# Side-chain preferences of a nanobody modeled against a Bacteroidota ferredoxin

An asparagine at the end of a helix marks this site on a Bacteroidota ferredoxin, and all three binding loops (CDRs) of the starting nanobody reach it. Hydrophobic residues lie to one side of it and a loop bearing a glutamate to the other. All structures are models, and every binding outcome is a prediction drawn from a modeled interface, not a measurement.

Target sequence: MHLFLCNGGSCKAKGAEESTLRIRSLLSEKGISDRVHTTITLCNGRCNDGPVVISQPDGIWFKEITADACMAFVNSYIMNGETPESIRLYKYGDAVVNTAEIKVGKAQVKKTK

Starting nanobody: QVQLVESGGGLVQAEGSLRLSCLVSGDYFSAYAMGWYRQAPGKQREFVARINKYDITEYADSVRGRFTISKDNSKKTLYLQMGSLQPEDTAVYYCRLNSYDSYWGQGTQVTVSS

The predicted pose of the binder on its target:
């Protein structure tokens, strides 16, 4: 399993650095640091849903993985494959990547002459 | 798509043994936690045993020491070895694969006679 831990500005403001430390500590405590690789990333375009965690190869994006949510996230998802709906953003293969609970990114304004 | 097919249920005398099997179709067998649940008549489905992808096992207190969960990745098969069976173990036993869309088998009947 490979986790991408968003640490872009908005996710950091919502506590992503602490969440990163807690997730890595929990993986070590459970003896699975050699089975779950973590990568810190910059912004992944989900500014309002942070802290965002992306899991591969499952292709699942998780929202609101705050420091307080890390233990439940590791115990339910990492250890046992459960994907609580309250923290789901998107799964690869879904027909729609944006739901009513997910805010879209900002459009890039094209400069005029 | 994943399908789960249980087998190995049947009628057995108290103190006897049975081995349940769950054959998994699809490419996801080794990537997920898998487990056994059971449902007796008039009762809610209850957890029996689970093995996760790190081979860490968990058992309900009522079966600990009597039941052993295992898997064979090459055969894509989950097993439940049930020993020292009692009438209270009588139930339909279900195989479950924990994933984004959780998958269940159809169940296999286990009946333990006194």
């Amino acid at each position: 399993m490979h986790l991408f831990l968003c640490n872009g500005g908005s996710c950091k403001a919502k506590g992503a650095e602490e969440s990163t430390l807690r997730i890595r500590s929990l993986l070590s405590e459970k003896g699975i640091s050699d089975r779950v690789h973590t990568t810190i990333t910059l912004c992944n375009g989900r500014c309002n849903d942070g802290p965002v965690v992306i899991s591969q190869p499952d292709g699942i994006w998780f929202k609101e993985i705050t420091a307080d949510a890390c233990m439940a996230f590791v115990n339910s998802y990492i250890m046992n494959g459960e994907t609580p709906e309250s923290i789901r953003l998107y799964k690869y293969g879904d027909a729609v990547v944006n739901t009513a609970e997910i805010k879209v990114g900002k459009a890039q304004v094209k400069k005029t002459k | 798509q994943v399908q789960l097919v249980e087998s190995g249920g049947g009628l057995v005398q108290a103190e006897g043994s049975l081995r349940l099997s769950c054959l998994v179709s699809g490419d996801y067998f080794s990537a997920y936690a898998m487990g056994w649940y059971r449902q007796a008549p008039g009762k809610q489905r209850e957890f029996v045993a689970r093995i996760n992808k790190y081979d860490i096992t968990e058992y309900a207190d009522s079966v600990r020491g009597r039941f052993t969960i295992s898997k064979d990745n090459s055969k894509k098969t989950l097993y439940l070895q049930m020993g020292s069976l009692q009438p209270e173990d009588t139930a339909v036993y279900y195989c479950r694969l924990n994933s984004y869309d959780s998958y269940w088998g159809q169940g296999t009947q286990v009946t333990v006679s006194s």

Numbering is sequential along each chain, with no antibody scheme applied. Substitutions always refer to the nanobody, and each candidate is built on and compared with the working design, the best one so far.

## 1. Candidate Y54G

Under Y54G, the interface is predicted to become weaker. Tyr54 in CDR2 rests against the target's Ile32, Arg35 and Val36 and hydrogen-bonds to the backbone of its Ile78. Glycine has no side chain to cover this largely hydrophobic patch, which probably explains the loss, although the variant cannot be placed reliably.

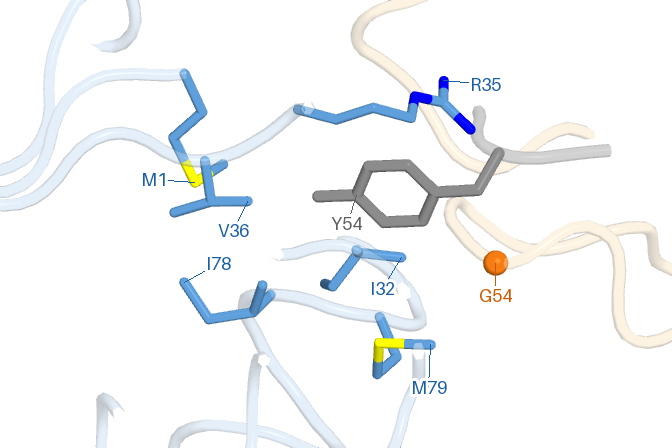
Y54G beside the target's Ile32, Arg35, Val36 and Ile78, with the old side chain in gray, the new residue in orange and target residues in blue. Each close-up shows one of several predicted models, with close polar atoms joined by dashes; a bond that most other predictions lack is treated as absent in the text.

## 2. Candidate K53G

The predicted affinity of the K53G variant comes out behind that of the working design. Lys53 in CDR2 hydrogen-bonds to the target's Arg35 through its backbone, which glycine could also do. The variant's position is uncertain, but added loop flexibility is a possible cause.

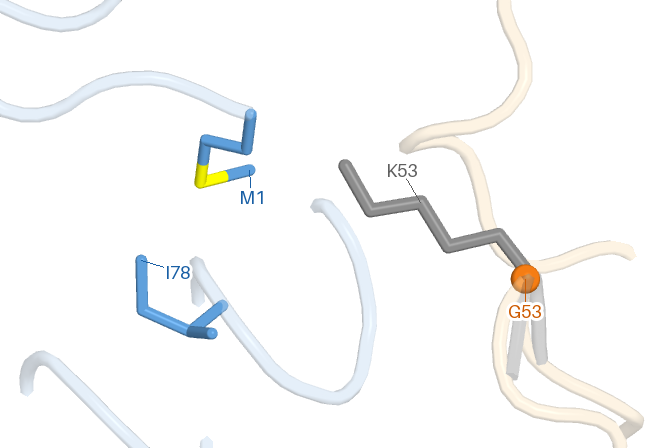
K53G near the target's Met1 and Ile78.

## 3. Candidate Y54Q

Y54Q is predicted to be strongly unfavorable for binding. Glutamine can form hydrogen bonds but lacks the flat ring that tyrosine lays against the target's Ile32 and Val36. No dependable binding geometry emerges, and a polar amide seems poorly suited to this patch.

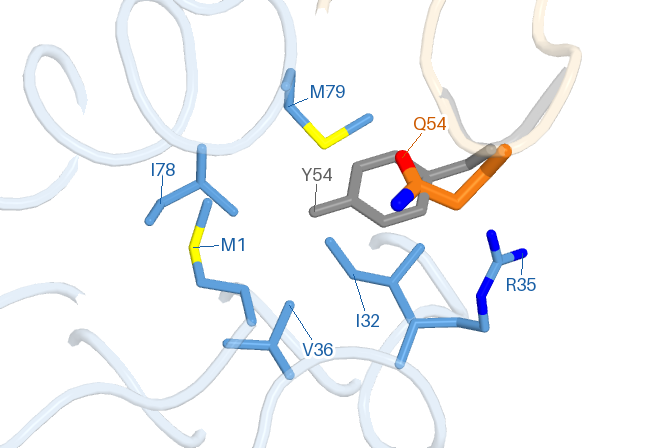
Y54Q overlaid on the earlier design's pose, near the target's Ile32, Arg35, Val36 and Ile78.

## 4. Candidate N52E/Y54E/R96I/Y100W

When N52E/Y54E/R96I/Y100W is introduced, modeled binding is greatly weakened. In the working design, Asn52 hydrogen-bonds to the backbone of the target's Met79, and Arg96 in CDR3 forms a salt bridge with its Glu82. Tyr100 lies against the target's Ile60, Thr83, Arg88 and Lys91. The candidate alters all of these and puts a charge on the hydrophobic patch, so no one substitution can be blamed.

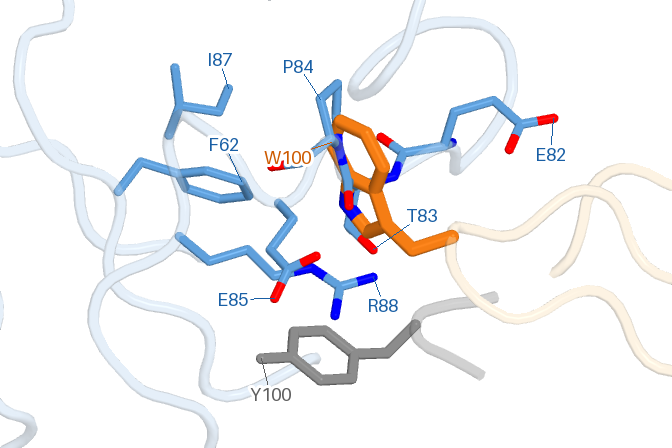
Y100W overlaid on the earlier design's pose, near the target's Phe62, Thr83, Ile87 and Arg88.

## 5. Candidate A33T

Under A33T, the interface is expected to become neither stronger nor weaker. Ala33 in CDR1 sits against the target's Asn80, the helix-end asparagine. Threonine keeps this contact and adds a hydrogen bond to the backbone of the target's Met79, perhaps only repaying the cost of removing water from its hydroxyl. Alanine is retained.

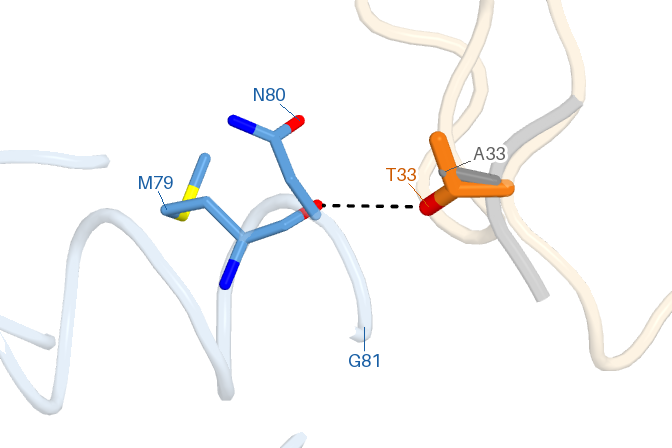
A33T beside the target's Met79, Asn80 and Gly81.

## 6. Candidate Y54N

The computed affinity of the Y54N variant falls far behind that of the working design, and its placement is unreliable. Like glutamine, asparagine offers a polar amide where the ring covered the target's Ile32 and Val36. Hydrogen-bonding ability alone appears insufficient here.

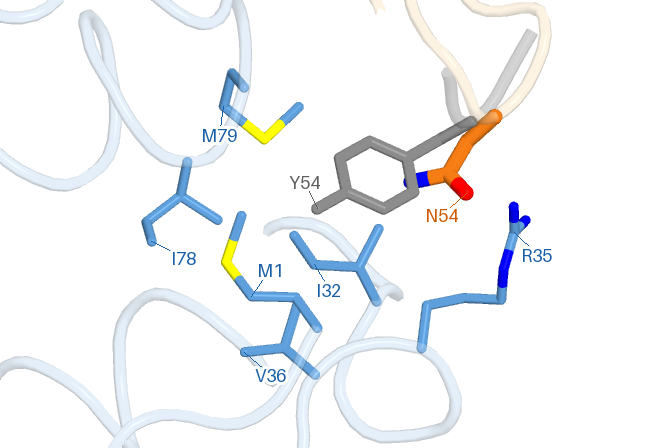
Y54N overlaid on the earlier design's pose, near the target's Ile32, Arg35, Val36 and Ile78.

## 7. Candidate M34L/K53Q/Y54F/I56F

M34L/K53Q/Y54F/I56F is predicted to be neutral for binding and is not carried forward. Phe54 loses the tyrosine's hydrogen bond but lies against the target's Ile32, Arg35, Val36 and Ile78, suggesting that the ring matters more than the hydroxyl. Gln53 keeps the backbone bond to Arg35, Phe56 settles against the target's Met79, which Ile56 only grazed, and position 34 stays clear of the interface. In CDR3, Tyr100 gains a hydrogen bond to the target's Arg88 and Asp101 a salt bridge with its Lys91, without net benefit.

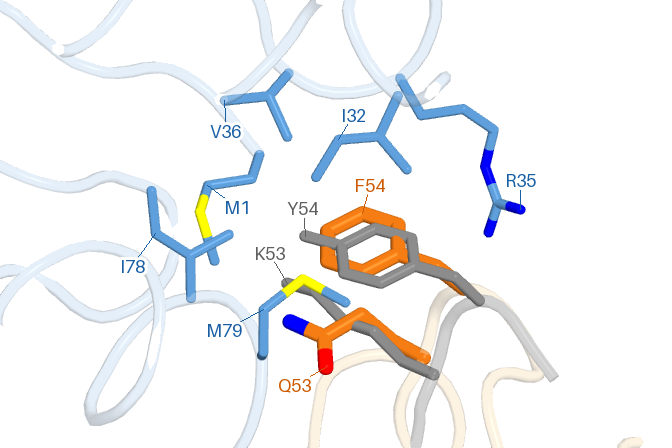
Y54F and K53Q near the target's Ile32, Arg35, Val36 and Ile78.

## 8. Candidate Y54E/S99I/Y100L/S102F

With Y54E/S99I/Y100L/S102F in place, predicted binding is sharply weakened. Both interface tyrosines lose their rings, while bulky groups replace CDR3 serines that only skim the target's loop from Gly81 to Thr83. The model is too uncertain to separate these effects, but the result fits the poor showing of other polar replacements at position 54.

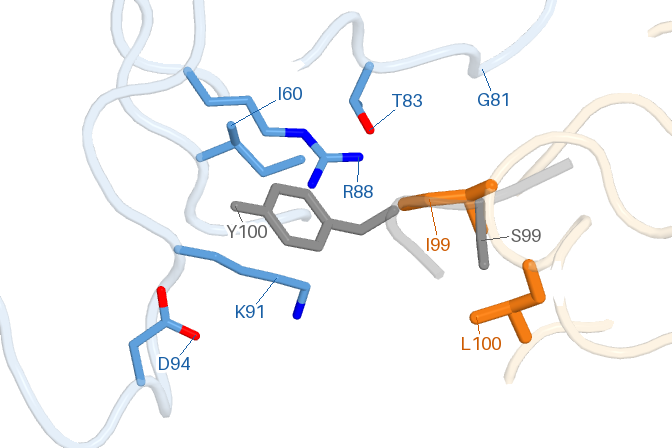
Y100L and S99I overlaid on the earlier design's pose, near the target's Ile60, Thr83, Arg88 and Lys91.

## 9. Candidate N52Y/Y54N/R96K/Y100W

Under N52Y/Y54N/R96K/Y100W, the modeled interface becomes much weaker and poorly defined. Lys96 keeps the charge that paired with the target's Glu82 and Trp100 keeps a ring, while Tyr52 puts bulk where asparagine bonded to the target's Met79 backbone. Y54N alone gives a large loss, so little can be concluded about the others.

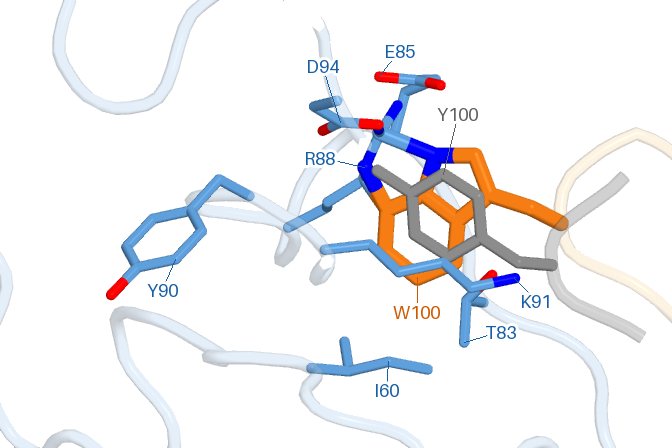
Y100W near the target's Ile60, Thr83, Arg88 and Lys91.

## 10. Candidate N98D

The expected affinity of the N98D variant comes out far behind. Asn98 in CDR3 lies against the target's Gly81 and hydrogen-bonds to its Asn80 backbone and Glu82. Aspartate has nearly the same shape, but its side chain cannot donate hydrogen bonds and brings negative charge toward Glu82. That mismatch is the likely cause, though no trustworthy arrangement is found to confirm it.

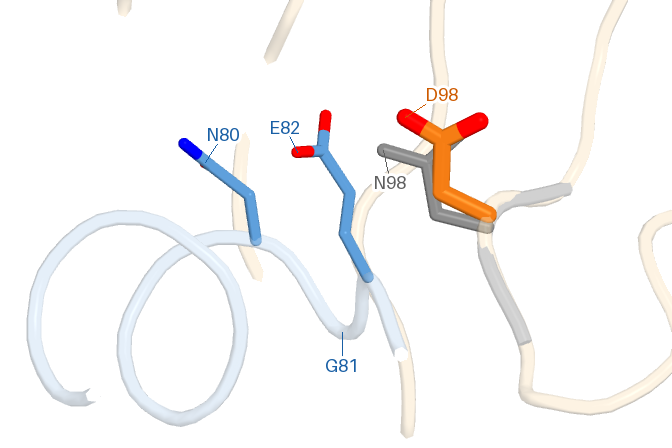
N98D beside the target's Asn80, Gly81 and Glu82.

## 11. Candidate R50Y/I56F/N98A/Y100H

R50Y/I56F/N98A/Y100H is computed to be highly unfavorable for binding. It replaces both Arg50 in CDR2 and Asn98, which hydrogen-bond to the target's Asn80, and shrinks the ring facing the target's Ile60. Phe56 was tolerated in candidate 7, so suspicion falls on the other substitutions, but the unresolved complex cannot distinguish among them.

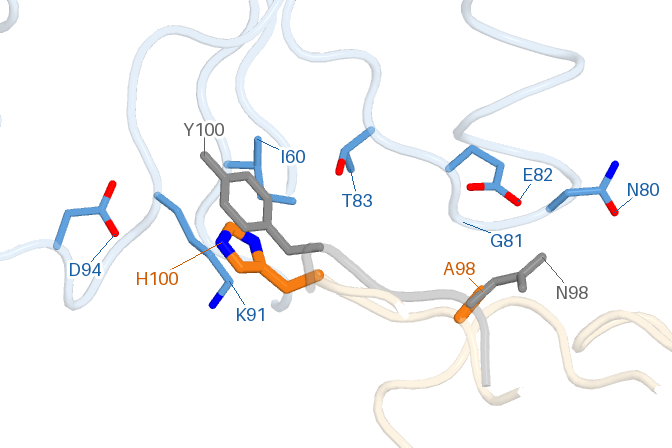
Y100H and N98A overlaid on the earlier design's pose, near the target's Ile60, Asn80, Glu82 and Lys91.

## 12. Candidate F29L/K53Q/Y54F/S102T

When F29L/K53Q/Y54F/S102T is introduced, predicted binding is left essentially unchanged. Gln53 and Phe54 repeat their contacts from candidate 7, again suggesting that the hydroxyl is dispensable. Neither Leu29 nor Thr102 engages the target consistently, while Ile56 moves against the target's Met79. The starting sequence remains the working design.

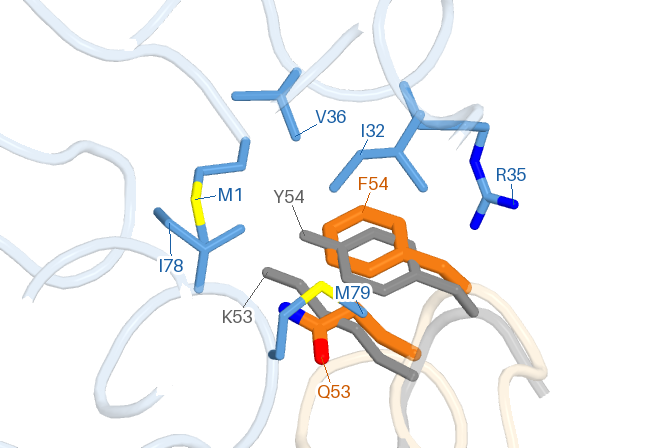
Y54F and K53Q near the target's Ile32, Arg35, Val36 and Ile78.

## 13. Candidate K53Y

Under K53Y, the interface is predicted to weaken, and the nanobody's position becomes uncertain. The bond to the target's Arg35 uses the nanobody backbone, so the original contacts do not explain the loss. Since lysine and glutamine are accommodated, a rigid ring may simply fit poorly.

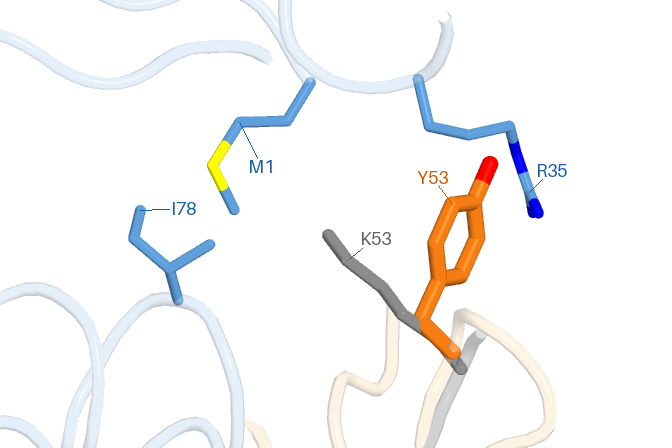
K53Y near the target's Met1, Arg35 and Ile78.

## 14. Candidate F29S

The predicted affinity of the F29S variant comes out ahead, and it becomes the working design. Neither residue at this CDR1 position makes lasting contact with the target. Nearby, however, Tyr32 gains contact with the target's Met1 and Tyr77, including a hydrogen bond to the latter. In CDR3, Asn98 loses contact with the target's Gly81, and Tyr100 loses contact with its Thr83 and the backbone bond to its Arg88. The benefit seems indirect, perhaps because removing the phenyl ring lets CDR1 resettle.

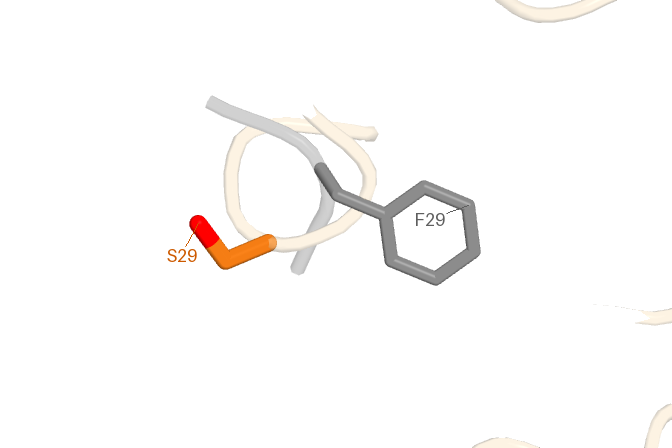
F29S, with no target residue close enough to be drawn.

## 15. Candidate A33S

A33S is expected to be neutral for binding and is not retained. Serine trades alanine's close fit against the target's Asn80 for a hydrogen bond to that residue's backbone. As with threonine, a small hydroxyl group fits without evident gain.

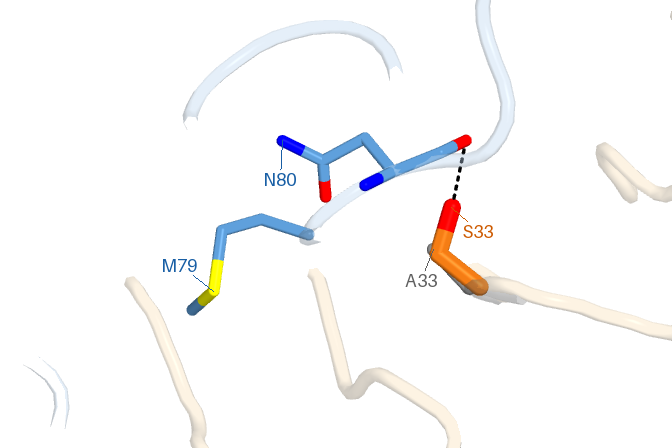
A33S beside the target's Met79 and Asn80.

## 16. Candidate A33T/Y54F/N98T/S102P

With A33T/Y54F/N98T/S102P added to the working design, modeled binding is weakened. Thr33 hydrogen-bonds to the backbone of the target's Met79 and Asn80, Phe54 covers the hydrophobic patch, and Pro102 stays off the interface. Thr98 loses the bond to the Asn80 backbone, and Tyr32 no longer nestles against the target's Met1 and Tyr77. N98T is a plausible cause, but it is not isolated, and proline could also distort CDR3.

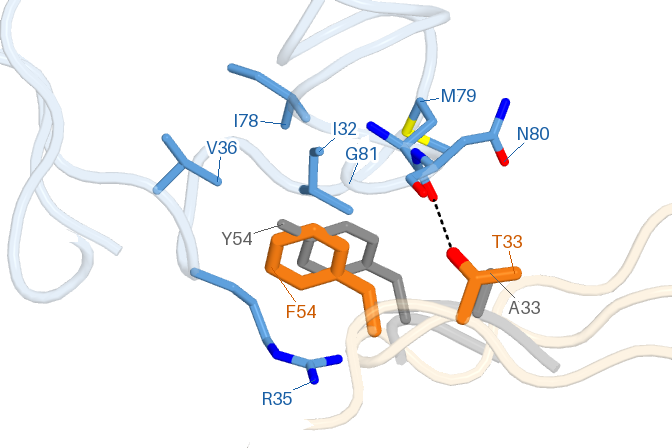
Y54F and A33T near the target's Ile32, Val36, Ile78, Met79 and Asn80.

## 17. Candidate Y32H/R50K/N52Q/Y54H

Under Y32H/R50K/N52Q/Y54H, the predicted interface becomes far weaker, with no convincing placement. The nanobody's Tyr32 had hydrogen-bonded to the target's Asp58 and Tyr77, Arg50 to its Asn80, and Asn52 to its Met79 backbone. Each replacement changes the reach of a polar group, and His54 offers the hydrophobic patch a smaller, more polar ring. Individually modest changes may add up here.

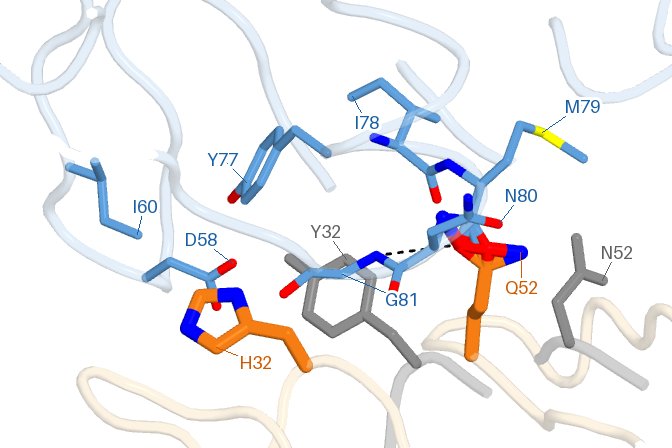
Y32H and N52Q near the target's Asp58, Tyr77, Met79 and Asn80.

## 18. Candidate A33V/I56M/R96Y/N98D

The computed affinity of the A33V/I56M/R96Y/N98D variant trails the working design by a wide margin, and its contacts cannot be established. Val33 and Met56 alter side chains that meet the target's Asn80 and Met79, while Tyr96 replaces an arginine that now only brushes its Glu82. N98D was strongly unfavorable in the starting design and may account for this result too.

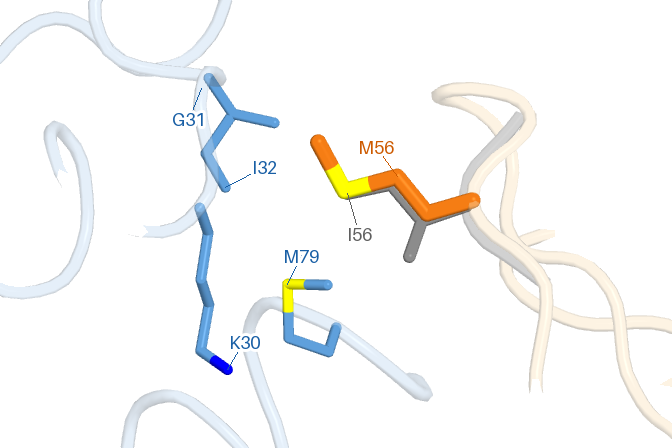
I56M overlaid on the earlier design's pose, near the target's Lys30, Ile32 and Met79.

## 19. Candidate A33S/M34E/K53V/Y54F

A33S/M34E/K53V/Y54F is predicted to be strongly favorable for binding and becomes the working design. Ser33 both touches the target's Asn80 and hydrogen-bonds to its backbone. Val53 restores the backbone bond to the target's Arg35, which had faded after F29S, and Phe54 covers its Ile32, Arg35, Val36 and Ile78. Glu34 makes no persistent contact.

CDR1 also shifts: the nanobody's Ser30 now meets the target's Pro57 and hydrogen-bonds to its Asp58, while Tyr32 lets go of the target's Met1 and Asp58. A33S alone is neutral, and Y54F brought no gain in earlier combinations. M34E, K53V or cooperation among the substitutions may therefore be responsible, but none is isolated.

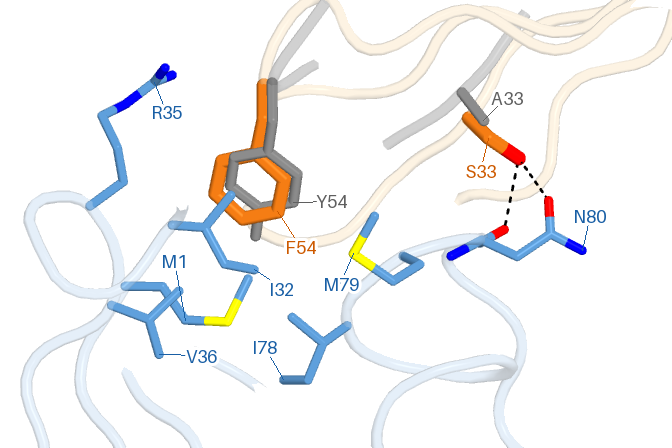
Y54F and A33S near the target's Ile32, Arg35, Val36, Ile78 and Asn80.

## The resulting design and what the predictions favor

The best design overall carries F29S/A33S/M34E/K53V/Y54F. It is predicted to bind far better than the starting nanobody, although confidence in its modeled interface is only moderate.

Final nanobody: QVQLVESGGGLVQAEGSLRLSCLVSGDYSSAYSEGWYRQAPGKQREFVARINVFDITEYADSVRGRFTISKDNSKKTLYLQMGSLQPEDTAVYYCRLNSYDSYWGQGTQVTVSS

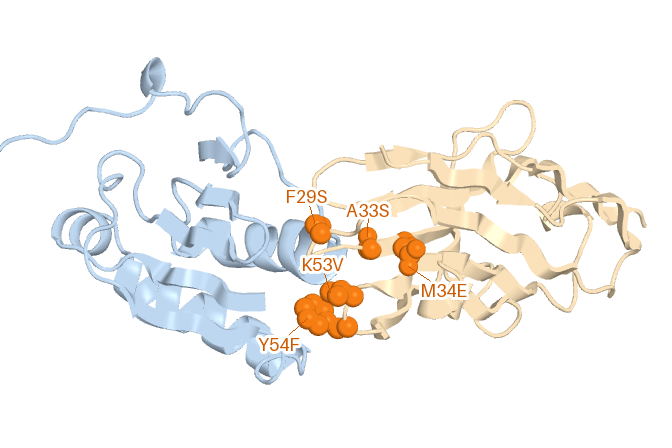
The whole final complex, with the target in pale blue, the nanobody in pale orange and side chains that differ from the start as orange spheres.

The predictions favor phenylalanine or tyrosine at nanobody position 54, over the target's Ile32, Arg35, Val36 and Ile78. They also favor asparagine at position 98, hydrogen-bonding to the target's Asn80 backbone. Position 33, also beside Asn80, accepts alanine, serine or threonine. Position 53 reaches the target's Arg35 through its backbone and accommodates lysine, glutamine or valine.

The final model also uses Arg50 at the target's Asn80, Asn52 and Ile56 at its Met79, and Tyr100 against its Ile60, Thr83, Arg88 and Lys91. These are reasonable to keep, though none is tested alone. In CDR1, serine is favored over phenylalanine at position 29, apparently indirectly, and Ser30 and Ala31 both hydrogen-bond to the target's Asp58.

The predictions argue against glycine or non-aromatic polar side chains at position 54, glycine or tyrosine at 53, and aspartate at 98. Simultaneous changes to several of the nanobody residues that hydrogen-bond around the target's Met79 and Asn80 are also disfavored.